The target is a bacterial DUF503 domain-containing protein, or possibly one domain of it. Its site consists mostly of beta strands, with a mix of nonpolar and polar side chains.

Target sequence: MMIGLLEIDLFSEQFHSLKEKRRLLSSLKERLKHKFNIAVVESAYQDLWQQAQLSVVSLGPNRSILENTFKQIEDFIFLNYALQISKINIRYF

The starting design is a 91-residue minibinder that meets the site with its first and third helices.

Starting sequence: MTVKERVRRQLRIVREIAHDARYPHLDILDRALDRAERELDRLSDETAEDVLDLAMVALGRQIQAAAQGREVSREAMEEFERQVNEKIDAA

None of these binders has been made or assayed, so every structure and outcome is a prediction. Each design is built from and compared with the template, the best design so far.

Problem. What follows from M to W at position 56, in the binder's third helix?

Solution. The design scores far below the template. Tryptophan keeps methionine's contacts with target L5 and F93 and adds V57, but binder Q10, I13 and I17 each lose a packing contact. The bulky ring probably unseats the first helix.

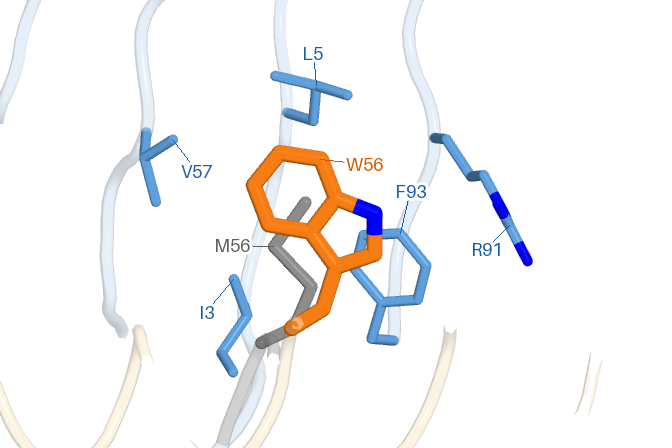
M to W at position 56, with the old side chain gray, the new one orange, and target I3, L5, V57, R91 and F93 blue. Here and below, any dashes link polar atoms that lie close in one sampled model; some don't hold up in repeat predictions, and the text doesn't count them.

Problem. How does R to V at position 6, in the first helix, fare?

Solution. The predicted effect is negative. Valine removes a positive charge near target R91 but hardly reaches that residue. Binder M56 also leaves target L5, among other shifts that may outweigh any relief from repulsion.

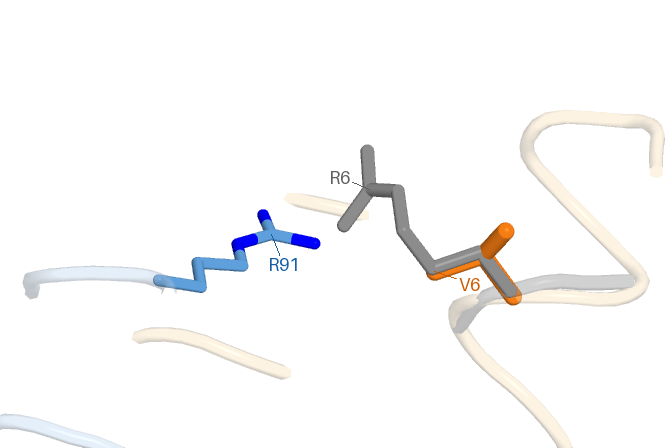
R to V at position 6, beside target R91.

Problem. What does E to P at position 16, in the first helix, do?

Solution. The modelled interaction gets weaker. Both residues only graze the target, but binder D20 loses its contact with target V41. Proline lacks a backbone hydrogen-bond donor and probably distorts the helix.

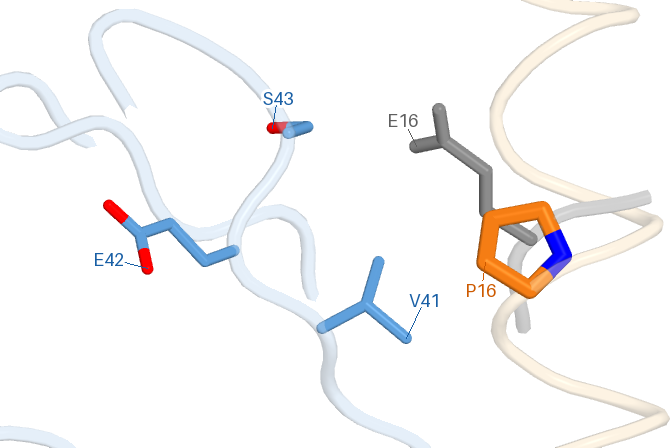
E to P at position 16, near target V41, E42 and S43.

Problem. What if R to Q at position 6 accompanies L to F at position 52, in the third helix?

Solution. The design is far inferior by the score. In the template, binder R6 lies near target R91, and binder L52 rests on target F93. The new design cannot be placed reliably on the target, and neither replacement can be singled out.

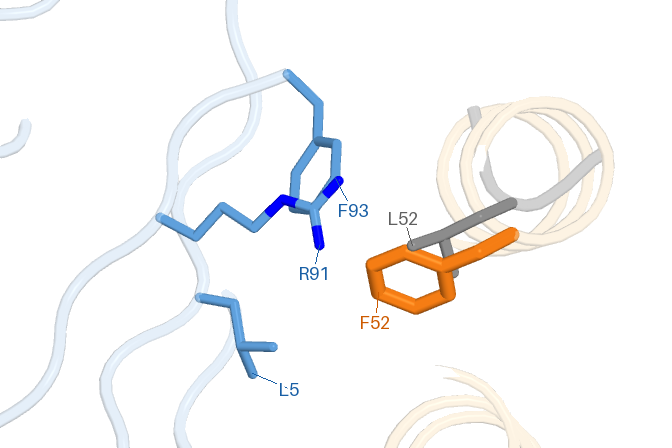
L to F at position 52, with target L5, R91 and F93.

Problem. What comes of I to F at position 63, in the third helix?

Solution. This design scores above the template and replaces it. Isoleucine touches target A39 and V57, whereas phenylalanine spreads across target N37, I38, A39 and L59. A broad nonpolar ring seems to suit this junction of loop and strand. The first helix also gains contacts with target E7 and R91.

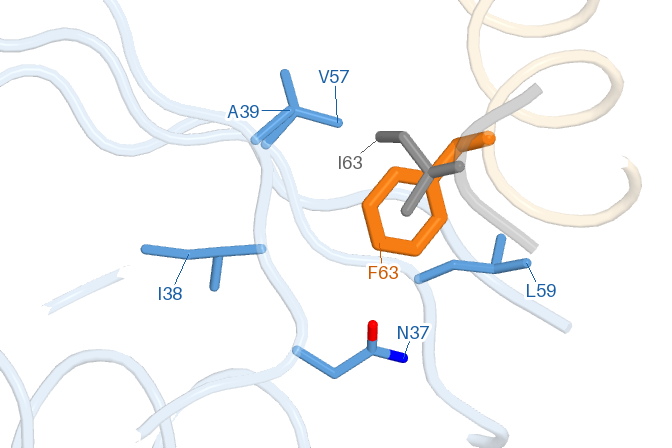
I to F at position 63, among target N37, I38, A39, V57 and L59.

Problem. How does E to Q at position 49, in the third helix, compare?

Solution. The score is about level, and the template stays. A salt bridge with target R91 becomes a hydrogen bond, suggesting that a neutral polar partner suffices.

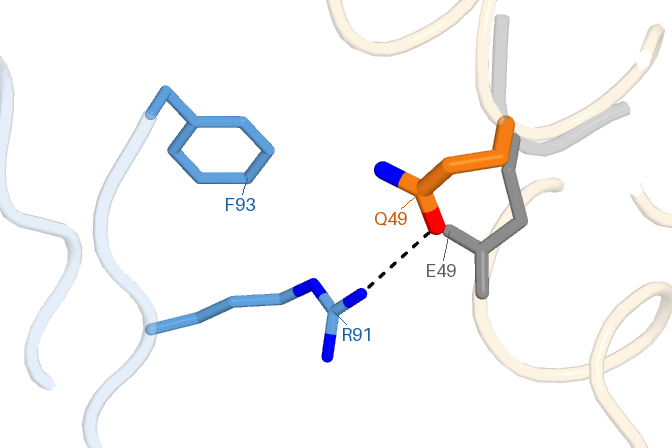
E to Q at position 49, with target R91 and F93.

Problem. What happens with D to E at position 20, in the first helix?

Solution. The design scores below the template. Glutamate carries the same charge on a longer arm, and both residues lie against target V41. The contacts do not explain the decline.

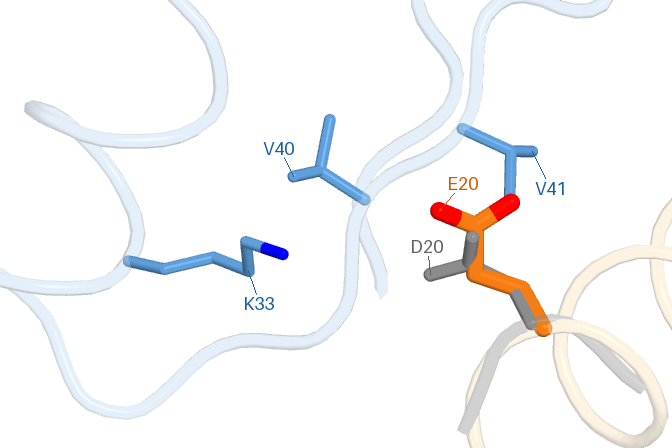
D to E at position 20, near target K33, V40 and V41.

Problem. What is the effect of L to D at position 59, in the binder's third helix?

Solution. The predicted effect is strongly negative. Leucine sits against target V57, while aspartate leaves the binder without a dependable placement. Burying a charge against valine is the likely cost.

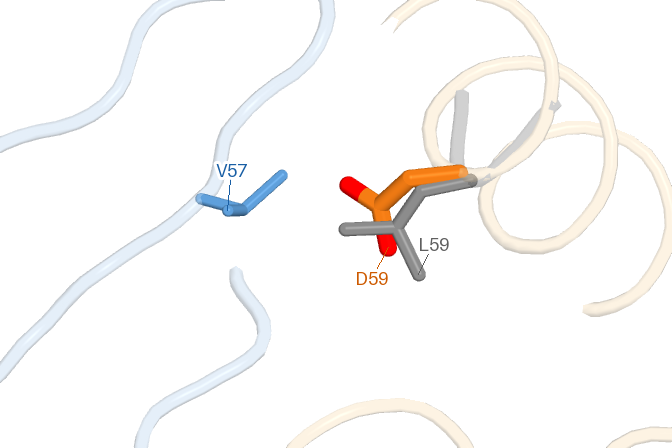
L to D at position 59, overlaid on the template's pose beside target V57.

Problem. How does E to P at position 16 fare with binder F63 present?

Solution. The modelled interaction gets much weaker. Proline only brushes target V41, and binder R6 stops packing against target R91. Helix distortion is again plausible.

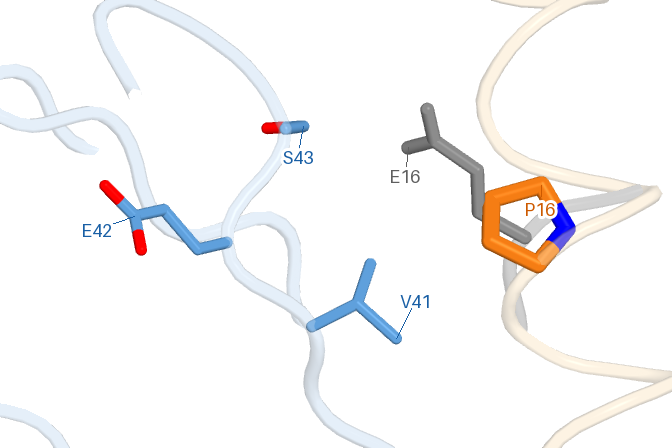
E to P at position 16, with target V41, E42 and S43.

Problem. What does F to Y at position 63 do?

Solution. The design scores far below the template. Tyrosine keeps the ring's packing partners and adds hydrogen bonds to target N37 and the backbone of N37 and I38. The contacts alone do not explain this; perhaps stripping water from the hydroxyl costs more than those bonds repay.

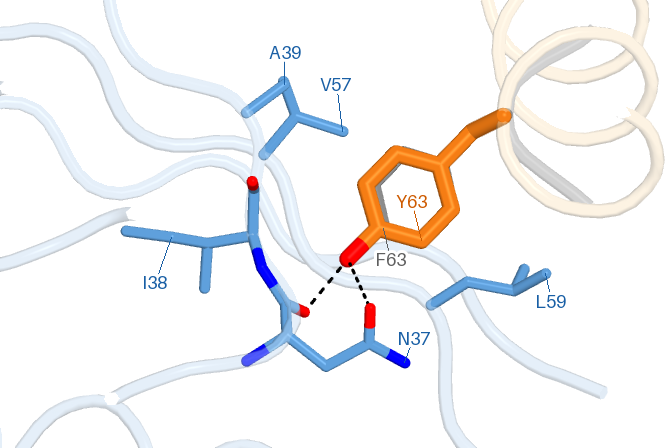
F to Y at position 63, among target N37, I38, A39, V57 and L59.

Problem. What results from E to L at position 16 together with D to E at position 20?

Solution. The design is superior by the score and becomes the template. Leucine settles against target V41 and S43, which glutamate only skims, while position 20 keeps its contact with V41. Since the replacement at 20 is unfavorable alone, the gain points to leucine, probably through nonpolar packing.

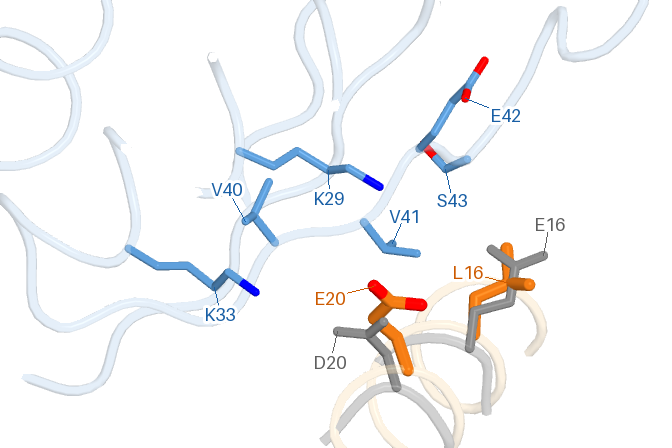
E to L at position 16 and D to E at position 20, with target K29, K33 and V40 through S43.

Problem. How does F to K at position 63 turn out?

Solution. The predicted effect is sharply negative. Lysine forms hydrogen bonds with target N37 and still touches I38, A39 and L59, but binder Q64 loses target L59. As with tyrosine, a polar tip appears ill suited here.

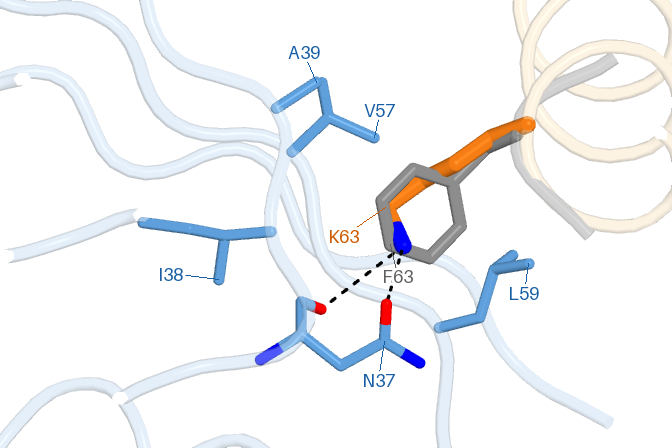
F to K at position 63, among target N37, I38, A39, V57 and L59.

Problem. What follows from D to R at position 53, in the third helix?

Solution. The modelled interaction gets stronger, making this the new template. Aspartate scarcely reaches target F93, whereas arginine lies against it, plausibly because a long, positive side chain suits an aromatic ring. Binder Q10 also gains a hydrogen bond to target R91.

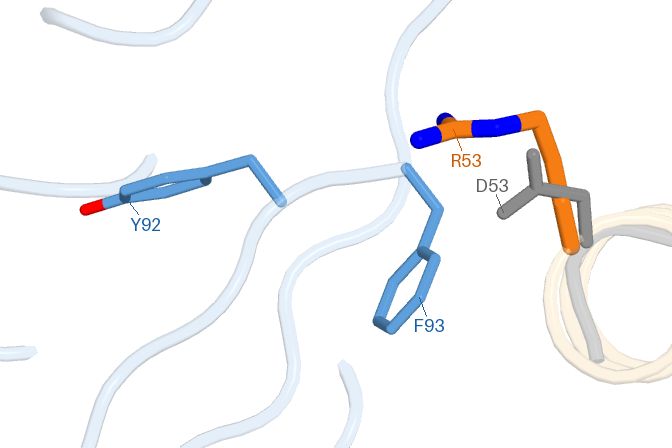
D to R at position 53, beside target Y92 and F93.

Problem. What comes of L to K at position 52?

Solution. By the score, the design is far inferior. Lysine still touches target F93, but binder Q10 loses its packing against target L5 and its hydrogen bonds to E7 and R91. The added charge may disrupt this network.

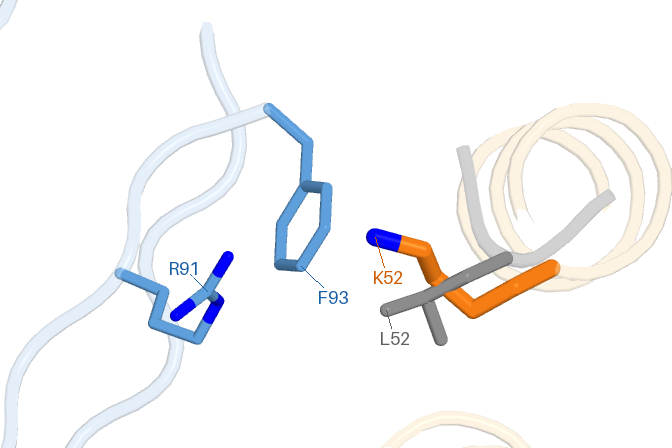
L to K at position 52, with target R91 and F93.

Problem. What if Q to W at position 10 joins R to G at position 12, both in the first helix?

Solution. The pair scores far below the template. Tryptophan keeps target L5 and E7 and presses against R91 and F93, but lacks glutamine's hydrogen bond to R91. Binder R53 now sits near that like charge. Glycine gives up a faint contact with target S43 and may loosen the helix. Either replacement could be responsible.

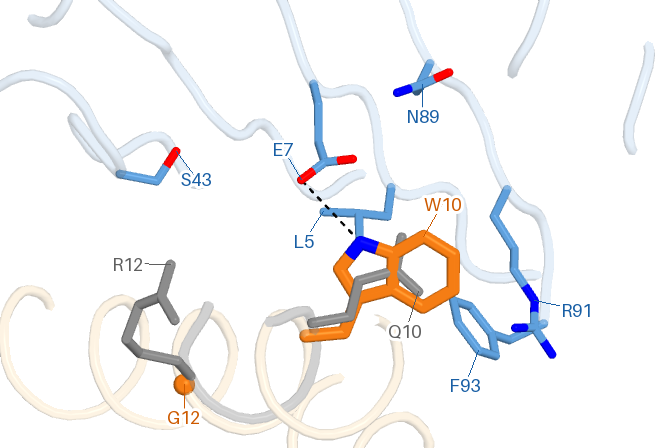
Q to W at position 10 and R to G at position 12, with target L5, E7, S43, N89, R91 and F93.

Problem. What happens with R to S at position 9, in the first helix?

Solution. The predicted effect is neutral, so the template is kept. Serine gives up arginine's salt bridge with target E7 and finds no lasting partner, which suggests the bridge contributes little.

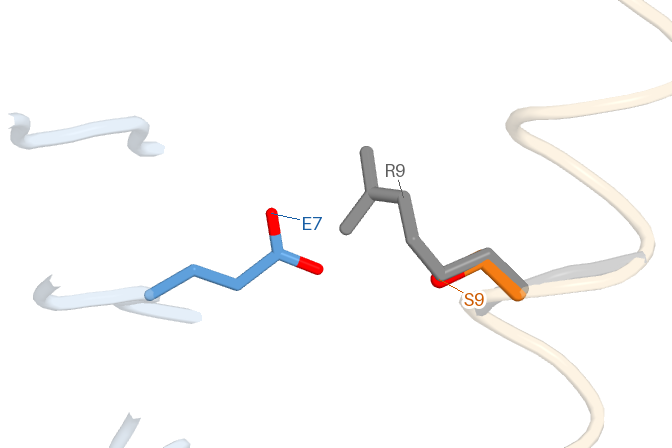
R to S at position 9, beside target E7.

Problem. How does Y to P at position 23, in a binder loop, fare?

Solution. It is inferior by the score. Tyrosine's light touch on target A39 disappears. Although binder E20 gains a salt bridge with target K33, binder F63 trades target N37, I38 and L59 for V57. The loop may help position that ring.

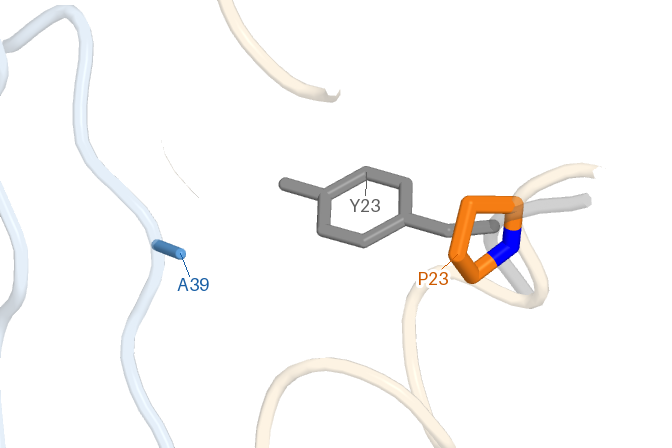
Y to P at position 23, near target A39.

Problem. What does M to F at position 56 do?

Solution. The modelled interaction is essentially unchanged, and methionine stays. Phenylalanine keeps target F93 and adds L5. The position seems to tolerate this ring, whereas tryptophan, tried on an earlier template, may be too large.

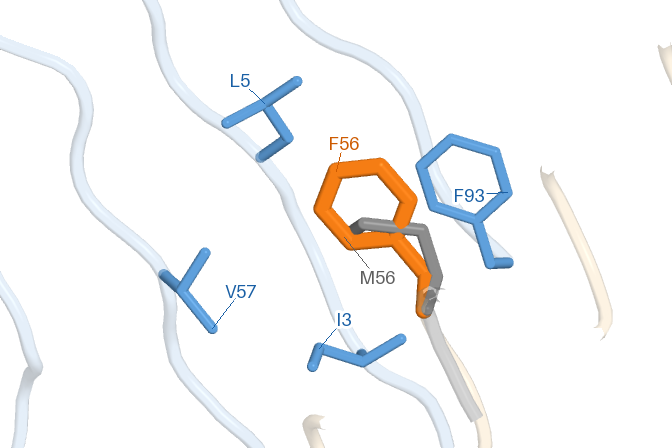
M to F at position 56, with target I3, L5, V57 and F93.

The best design overall scores far above the start, and its interface is predicted with confidence. It carries E to L at position 16, D to E at position 20, D to R at position 53 and I to F at position 63.

Final sequence: MTVKERVRRQLRIVRLIAHEARYPHLDILDRALDRAERELDRLSDETAEDVLRLAMVALGRQFQAAAQGREVSREAMEEFERQVNEKIDAA

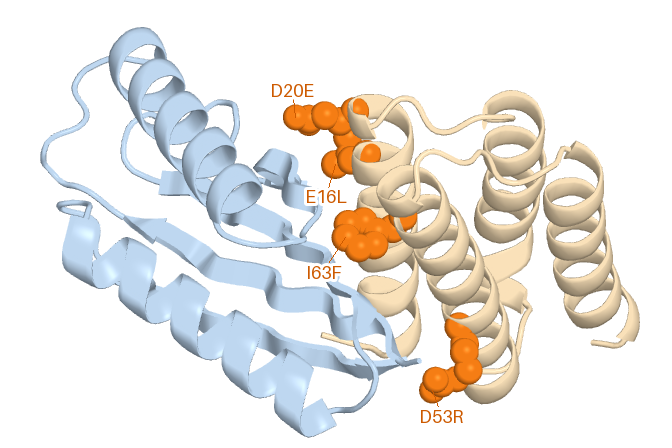
The final complex, with the target pale blue, the binder pale orange and the replaced side chains as orange spheres.

The predictions favor a binder that covers the target's strands with fitted nonpolar side chains. On the first helix, binder I13 meets target E7 and S55, L16 meets S43, and I17 meets V41 and V57. On the third, binder L52 and M56 cover target F93, with phenylalanine also tolerated at 56, and binder L59 covers target V57. Position 63 does best with phenylalanine, against target N37 through A39 and L59.

Around this core, they favor arginine at 53 against target F93, and retain glutamine at 10, bonded to target E7 and R91. Binder E20 pairs with target K29 in the final model, though it is favored only alongside leucine at 16. The salt bridges from binder positions 9 and 49 each appear dispensable.

The predictions discourage lysine at 52, aspartate at 59, polar tips at 63, tryptophan at 56, valine at 6 and proline at 16 or 23. Extra hydrogen bonds are no guarantee of a better score on this surface.